# Substitutions in a nanobody against an anti-sigma factor antagonist

The target is a bacterial anti-sigma factor antagonist: MIGNHLIYFGTAVFEPNGYITSNNVSDFQKELNSFIKNNSCKKFLVDMEQVEFIDSTGLIAMVSACRLAQSFNKKLSVCSLSPSVRIIFELTQLDQALEIYNDRQSYIYETSNNETLTI

The starting nanobody, numbered sequentially rather than by an antibody scheme: QVQLVESGGGLVQAGGTLKLSCAASGSIPDIVIMAWYRQAPGKQRELVASIGFTGRTYYADSVKGRFTISKDNAENTLYLRMNSLKPEDTAVYYCKANYVSPTDIGGYWGQGTQVTVSS

The predicted pose of the binder on its target:
Amino acid sequence: MIGNHLIYFGTAVFEPNGYITSNNVSDFQKELNSFIKNNSCKKFLVDMEQVEFIDSTGLIAMVSACRLAQSFNKKLSVCSLSPSVRIIFELTQLDQALEIYNDRQSYIYETSNNETLTI
Amino acid sequence: QVQLVESGGGLVQAGGTLKLSCAASGSIPDIVIMAWYRQAPGKQRELVASIGFTGRTYYADSVKGRFTISKDNAENTLYLRMNSLKPEDTAVYYCKANYVSPTDIGGYWGQGTQVTVSS
Repeated sequence: MIGNHLIYFGTAVFEPNGYITSNNVSDFQKELNSFIKNNSCKKFLVDMEQVEFIDSTGLIAMVSACRLAQSFNKKLSVCSLSPSVRIIFELTQLDQALEIYNDRQSYIYETSNNETLTI
Repeated sequence: QVQLVESGGGLVQAGGTLKLSCAASGSIPDIVIMAWYRQAPGKQRELVASIGFTGRTYYADSVKGRFTISKDNAENTLYLRMNSLKPEDTAVYYCKANYVSPTDIGGYWGQGTQVTVSS
């Protein structure tokens, strides 16, 4: 699955859609990792608003991307989980491991305050 | 496979301090969250504190300010420092590690260590 790329208030935003499963996770992972590595932004947001389903392979790719961002001193966050997708994160306890926001506005509000305190 | 071994439990008077340890072996880079749970007699097992691979921590309200969770990545060891212990903290304390591997998502439990706080 290929997603849209954009910059929003100093954050690099990745907008996947549809399903993130074994059928397309390799392409999803390649694109997201390249976006993290090749973008000069320090803040990255995966906006899941258009994602209808994610399986374990998709969750693995999300964790891998977060670890990659950390290795480049960048921070990856997630927002806009549908109720069904949120349940999948909760069953694996990844909702406690990852930075998750209700929507883009919640993300901007919370991270803009933090950004003004550092570099 | 991950194996978890807890230590540091015992008998302590109210107001005392204990430090629990949980040594993890196996594929530690795949661990995404580690946590301490406890189960008092006749009660359900409850989350006490957790720490994610990003360093994000959580504490139950009943222990906030008294307990500190930490992790030593070099030694693959999870700690729980428990200060100002109360009789209500008496329980078997369990270490849990949630993992994400290329093929699945799951968790491992330790065998538990008894903490007894006398008045």

Every structure and binding outcome here is computed, and none is measured.

## Mutant 1: I33P/S101Y

The bottom line on I33P/S101Y is much poorer predicted binding than the starting design, our first reference. There, Ile33 in CDR1 rests against target Gln96, and Ser101 in CDR3 grazes target Ile60. The mutant cannot be placed confidently on the target. Proline may distort its loop, or tyrosine may be too bulky, but the pair does not separate these possibilities.

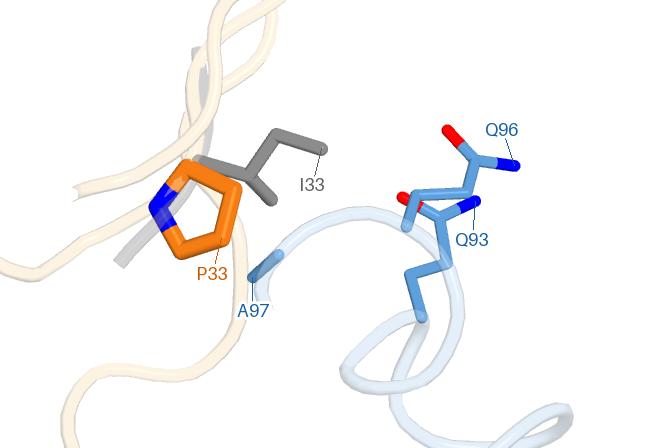
I33P overlaid on the reference pose near target Gln93, Gln96 and Ala97, with the old side chain gray, the new one orange and target residues blue. Each close-up shows one of several predicted models, with close polar atoms joined by dashes; some don't hold up in repeat predictions, and the text doesn't count them.

## Mutant 2: I31L

The outcome of I31L is no real change in predicted binding. Ile31 in CDR1 hydrogen-bonds to target Arg67 through its backbone, whereas leucine only brushes that residue. Binder Arg56 also trades a bond to the backbone of target Gln96 for contact with target Glu99. Neither lost bond appears decisive, and the reference stands.

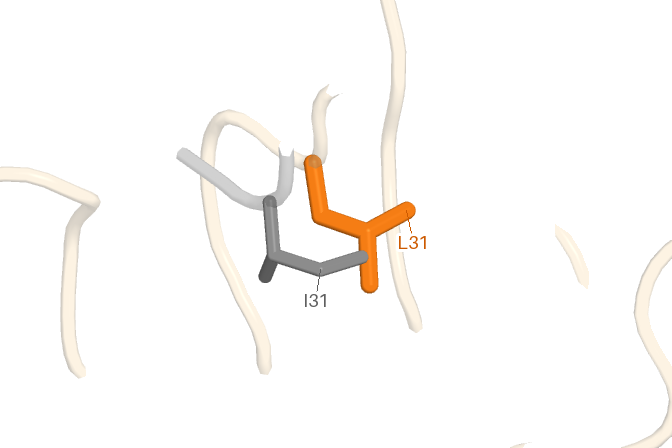
Close-up of I31L, with no target residue near enough to draw.

## Mutant 3: K96R/S101G

We can flag K96R/S101G, both in CDR3, as possibly neutral for predicted affinity. Binder Lys96 hardly reaches target Gln93, and arginine finds no lasting partner. Gly101 gains a backbone hydrogen bond to target Ser56, and other bonds appear in CDR2. These additions bring no evident benefit, and neither substitution is kept.

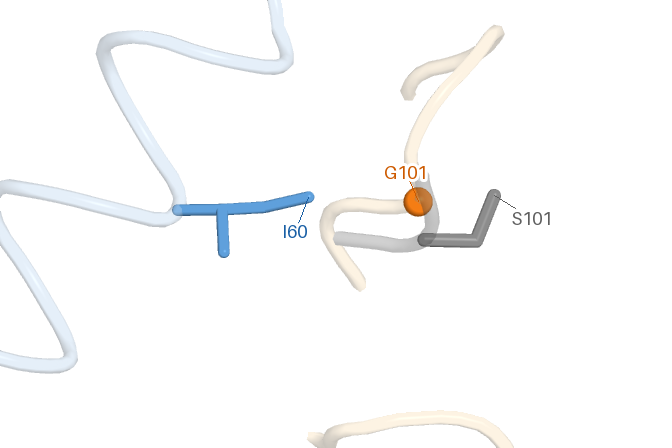
S101G near target Ile60, with the old binder overlaid on the new pose.

## Mutant 4: I33V/I105L

Let's talk about I33V/I105L. It leaves modelled binding about the same. Val33 in CDR1 retains contact with target Gln96 and adds Ala97. Leu105 in CDR3 lies against target Ser56, Leu59 and Thr92, as isoleucine does, and adds Ile60. Both sites seem to tolerate a similar aliphatic side chain, and the reference is unchanged.

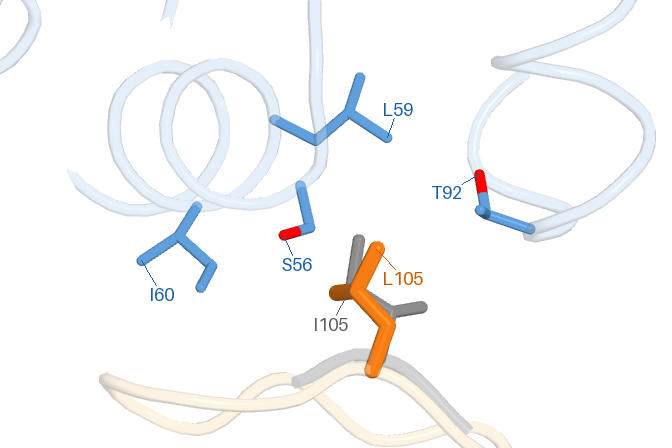
I105L with target Ser56, Leu59, Ile60 and Thr92.

## Mutant 5: R56Y/N98P

For R56Y/N98P, the bottom line is far weaker predicted binding. In the reference, Arg56 in CDR2 hydrogen-bonds to the backbone of target Gln96, while Asn98 in CDR3 bonds to target Gln93 and the Thr92 backbone. The mutant has no reliable pose. Proline removes the side-chain amide and restricts the backbone, a plausible cause, although losing arginine may also matter.

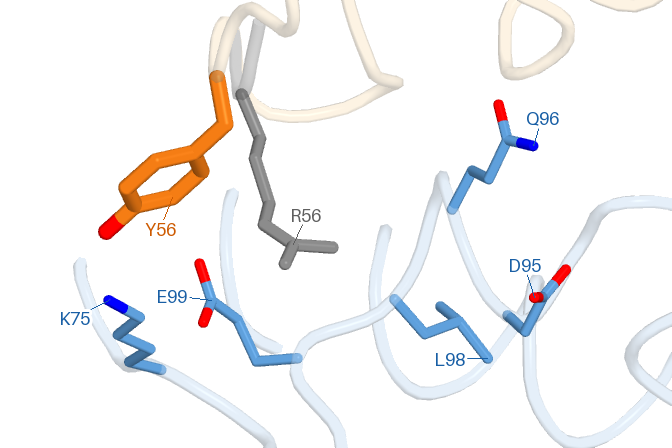
R56Y overlaid on the reference pose near target Gln96, Leu98 and Glu99.

## Mutant 6: F53E/T54E

The outcome of F53E/T54E is a large loss of predicted binding. Phe53 in CDR2 nestles among target Val63, Cys66, Arg67, Gln70, Ala97 and Leu98, with binder Thr54 at the margin. With glutamates there, no convincing complex emerges. A likely reason is the cost of stripping water from a charged group to fit it into a largely nonpolar site.

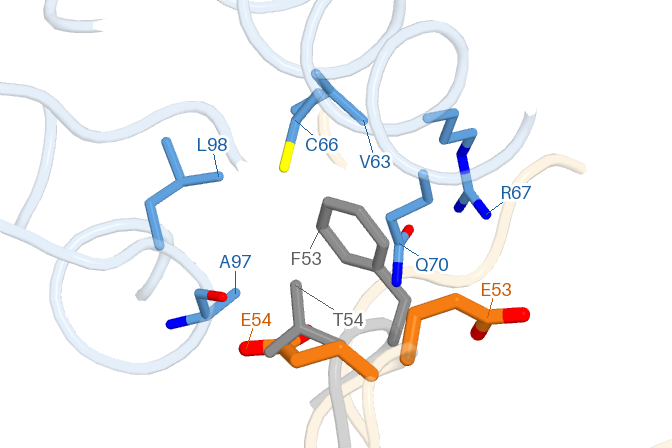
F53E/T54E overlaid on the reference pose among target Val63, Cys66, Arg67, Gln70, Ala97 and Leu98.

## Mutant 7: D30E

We can flag D30E as a predicted affinity gain. Asp30 in CDR1 scarcely reaches target Arg67. Glutamate, one methylene longer, forms a salt bridge with it and leans on target Val63, so the same charge with more reach seems to suit this helix. Other contacts shift too: binder Ile31 loses its backbone bond to target Arg67, and binder Thr54 gains one to target Gln70. This mutant becomes the reference.

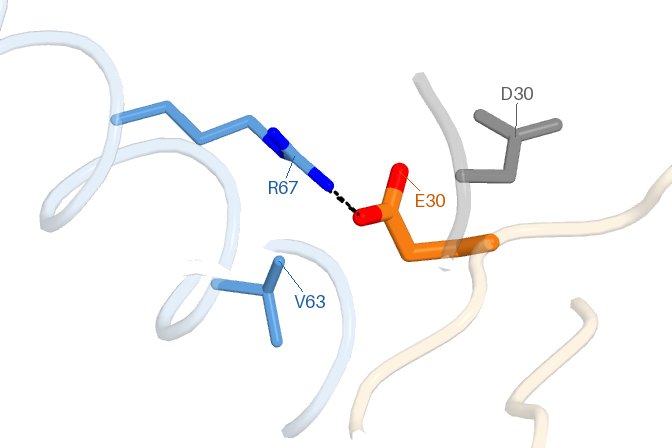
D30E with target Val63 and Arg67.

## Mutant 8: F53D/R56Q

Let's consider F53D/R56Q. It severely hurts predicted binding. In the reference, binder Phe53 fills its nonpolar site, and binder Arg56 now bonds to the backbone of target Leu98 and touches Glu99. The mutant's placement is uncertain. A carboxylate again seems a poor replacement for the ring, though the shorter, neutral Gln56 may share responsibility.

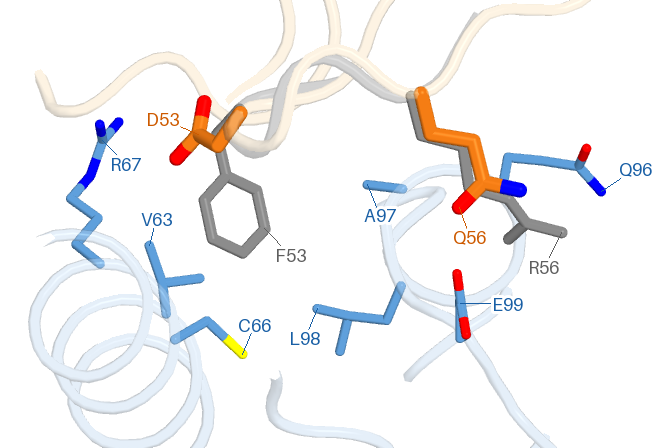
F53D/R56Q overlaid on the reference pose near target Val63, Cys66, Arg67, Leu98 and Glu99.

## Mutant 9: E30Y/Y58N

The bottom line on E30Y/Y58N is that predicted binding is essentially unaffected. Binder Tyr30 gives up the salt bridge to target Arg67 and settles against target Ile60. In CDR2, Tyr58 has no consistent partner, and asparagine only skims target Gln96. The salt bridge thus looks replaceable, perhaps by the new nonpolar contact. The reference keeps Glu30 and Tyr58.

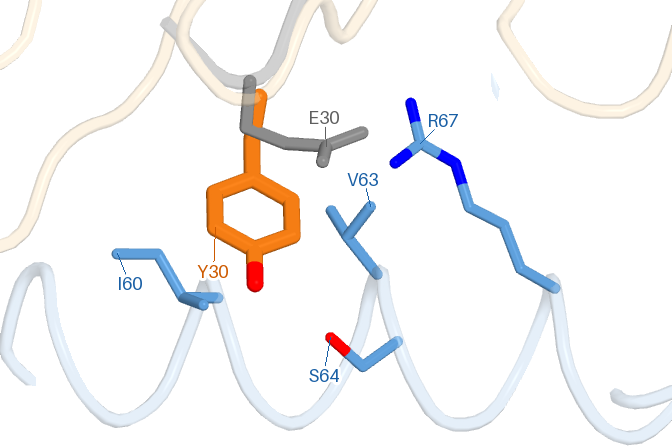
E30Y with target Ile60, Val63, Ser64 and Arg67.

## Mutant 10: E30P/N98S

The outcome of E30P/N98S is a loss of computed binding. Binder Pro30 loses both the salt bridge to target Arg67 and the contact with Val63. Ser98 in CDR3, shorter than asparagine, no longer hydrogen-bonds to target Gln93. Unlike tyrosine, proline finds no new partner, but either substitution could explain the decline.

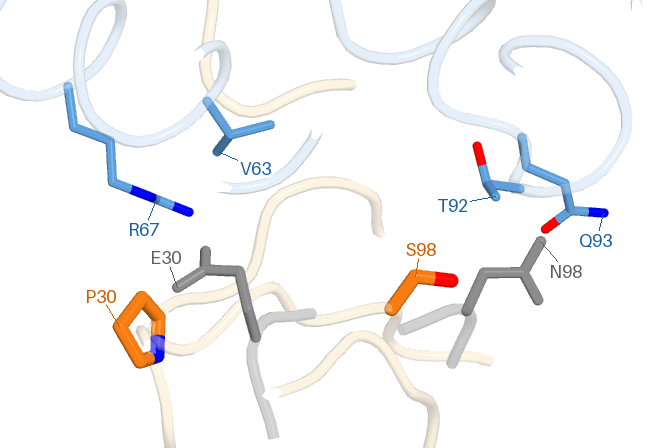
E30P/N98S with target Val63, Arg67, Thr92 and Gln93.

## Mutant 11: V100K

We can flag V100K as a large predicted affinity loss. Val100 in CDR3 sits against target Ser56, Ile60 and Thr92, and with lysine the binder finds no dependable pose. Because this substitution comes alone, the effect belongs to this position. A long, charged side chain probably fits poorly on a patch with so much nonpolar surface.

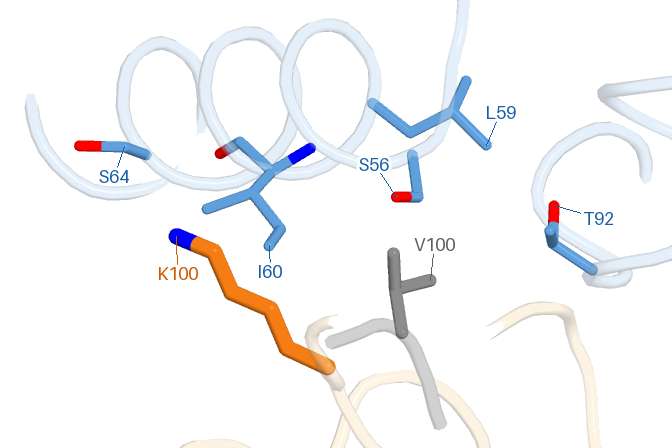
V100K overlaid on the reference pose near target Ser56, Leu59, Ile60 and Thr92.

## Mutant 12: F53L/T103E

Let's turn to F53L/T103E. It sharply reduces expected binding. Binder Phe53 spans the site from target Val63 to Leu98, while Thr103 in CDR3 just brushes target Ser56. The mutant yields no trustworthy complex. Leucine is hydrophobic but lacks the broad ring, so shape may matter, although the added charge at binder position 103 confounds that reading.

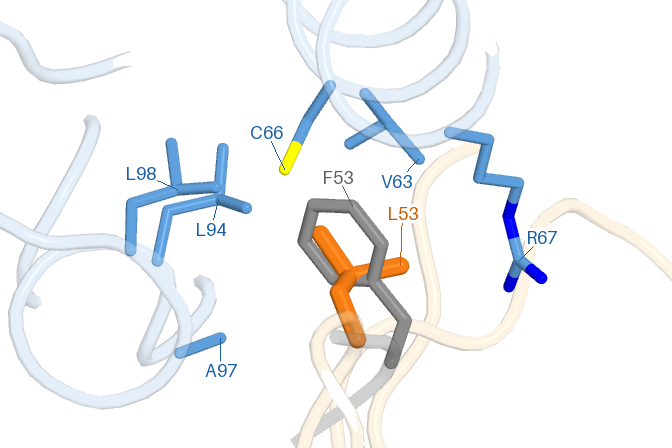
F53L with target Val63, Cys66, Arg67, Leu94, Ala97 and Leu98.

## Mutant 13: G52A/V100I

The bottom line on G52A/V100I is improved predicted binding. Ala52 in CDR2 rests on target Ala97, which glycine hardly touches. Binder Ile100 keeps valine's partners and extends to target Leu59 and Leu94. Each substitution adds a carbon that plausibly fills spare room, so neither gets sole credit. Both join Glu30 in the new reference.

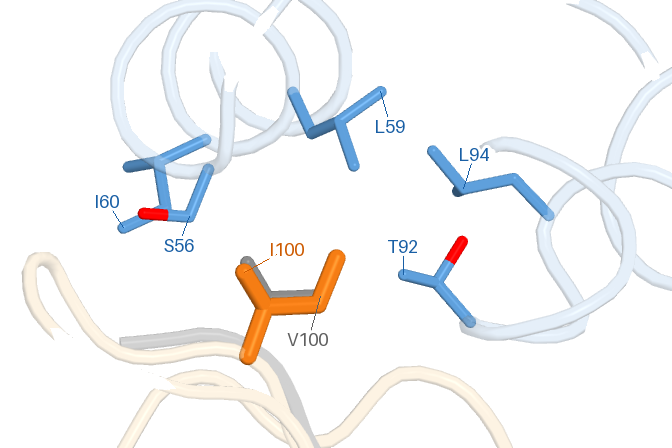
V100I with target Ser56, Leu59, Ile60, Thr92 and Leu94.

## Mutant 14: F53L/S101T

The outcome of F53L/S101T is a steep fall in predicted binding. Binder Leu53 still touches target Val63 and Cys66 and gains a backbone bond to Gln70, but it loses the ring's packing against Arg67, Leu94, Ala97 and Leu98. Binder Thr101 also loses the backbone bond that serine now makes to target Ser56. F53L has fared badly with two different companions, which suggests, without proving, that the ring matters.

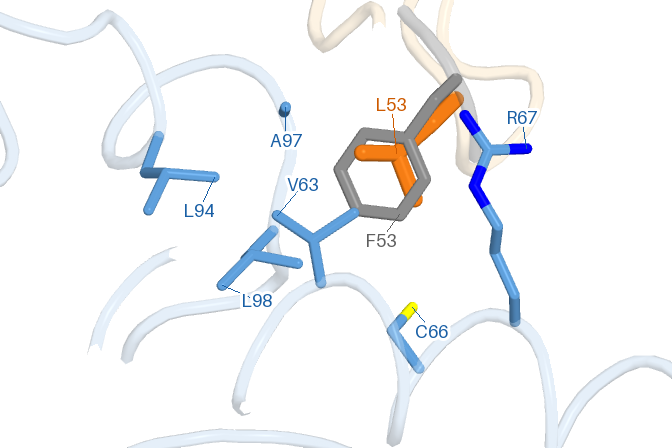
F53L among target Val63, Cys66, Arg67, Leu94, Ala97 and Leu98.

## Mutant 15: I33L/I105H

We can flag I33L/I105H as a gain in modelled affinity. Leu33 in CDR1 keeps contact with target Gln93 and adds Gln96. His105 in CDR3 meets target Leu91 and Thr92, just as isoleucine does in the reference. Meanwhile, binder Asn98 touches target Gln93 without its hydrogen bond, and binder Ser101 loses its bond to target Ser56. The contacts do not clearly explain the gain. Both substitutions enter the reference.

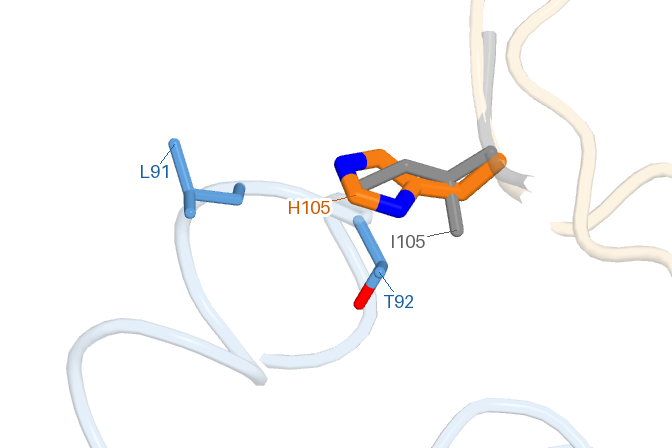
I105H with target Leu91 and Thr92.

## Mutant 16: Y58R

Let's look at Y58R. It makes no real difference to predicted binding. Tyr58 in CDR2 has no stable target contact, whereas arginine hydrogen-bonds to target Gln96. A bond at the rim may do little more than replace one to water. The substitution is not kept.

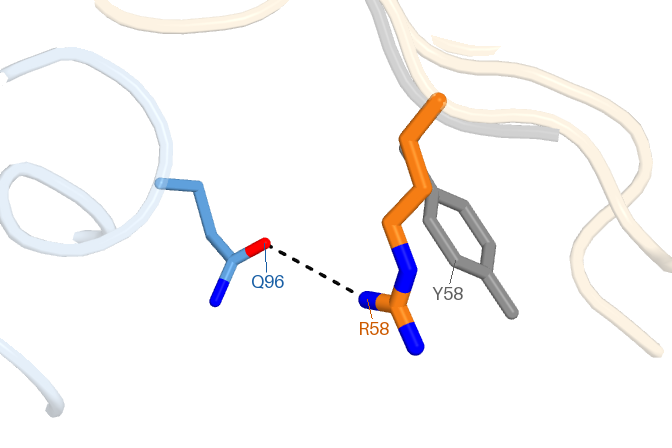
Y58R with target Gln96.

## What this target wants from a binder

The best design is mutant 15, carrying D30E/I33L/G52A/V100I/I105H. It has a confidently modelled interface and is predicted to bind far better than the start.

Its sequence is: QVQLVESGGGLVQAGGTLKLSCAASGSIPEIVLMAWYRQAPGKQRELVASIAFTGRTYYADSVKGRFTISKDNAENTLYLRMNSLKPEDTAVYYCKANYISPTDHGGYWGQGTQVTVSS

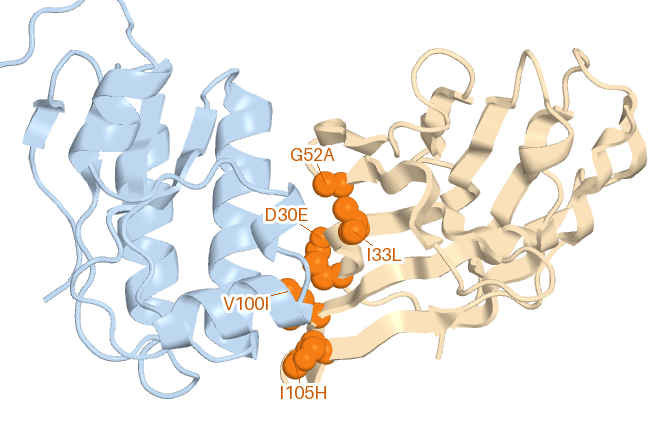
The whole final complex, with the target pale blue, the binder pale orange and side chains that differ from the start as orange spheres.

The predictions favor an interface carried by hydrophobic side chains at binder positions 53 and 100. Phenylalanine at 53 covers target Val63, Cys66, Arg67, Ala97 and Leu98, with a small alanine beside it at 52. Isoleucine at 100 covers target Ser56, Leu59, Ile60 and Thr92.

Around these anchors, they favor glutamate over aspartate at binder position 30 to reach target Arg67. They also favor binder Leu33 and His105 as a pair, lying along the target stretch from Leu91 to Gln96. Binder Arg56 and Asn98 are sensible to retain, though neither is varied alone.

The predictions argue against lysine at binder position 100 and, less directly, against acidic or smaller residues at 53 and proline at 30, 33 or 98. Extra hydrogen bonds alone offer little here, and close nonpolar fit appears to count for more.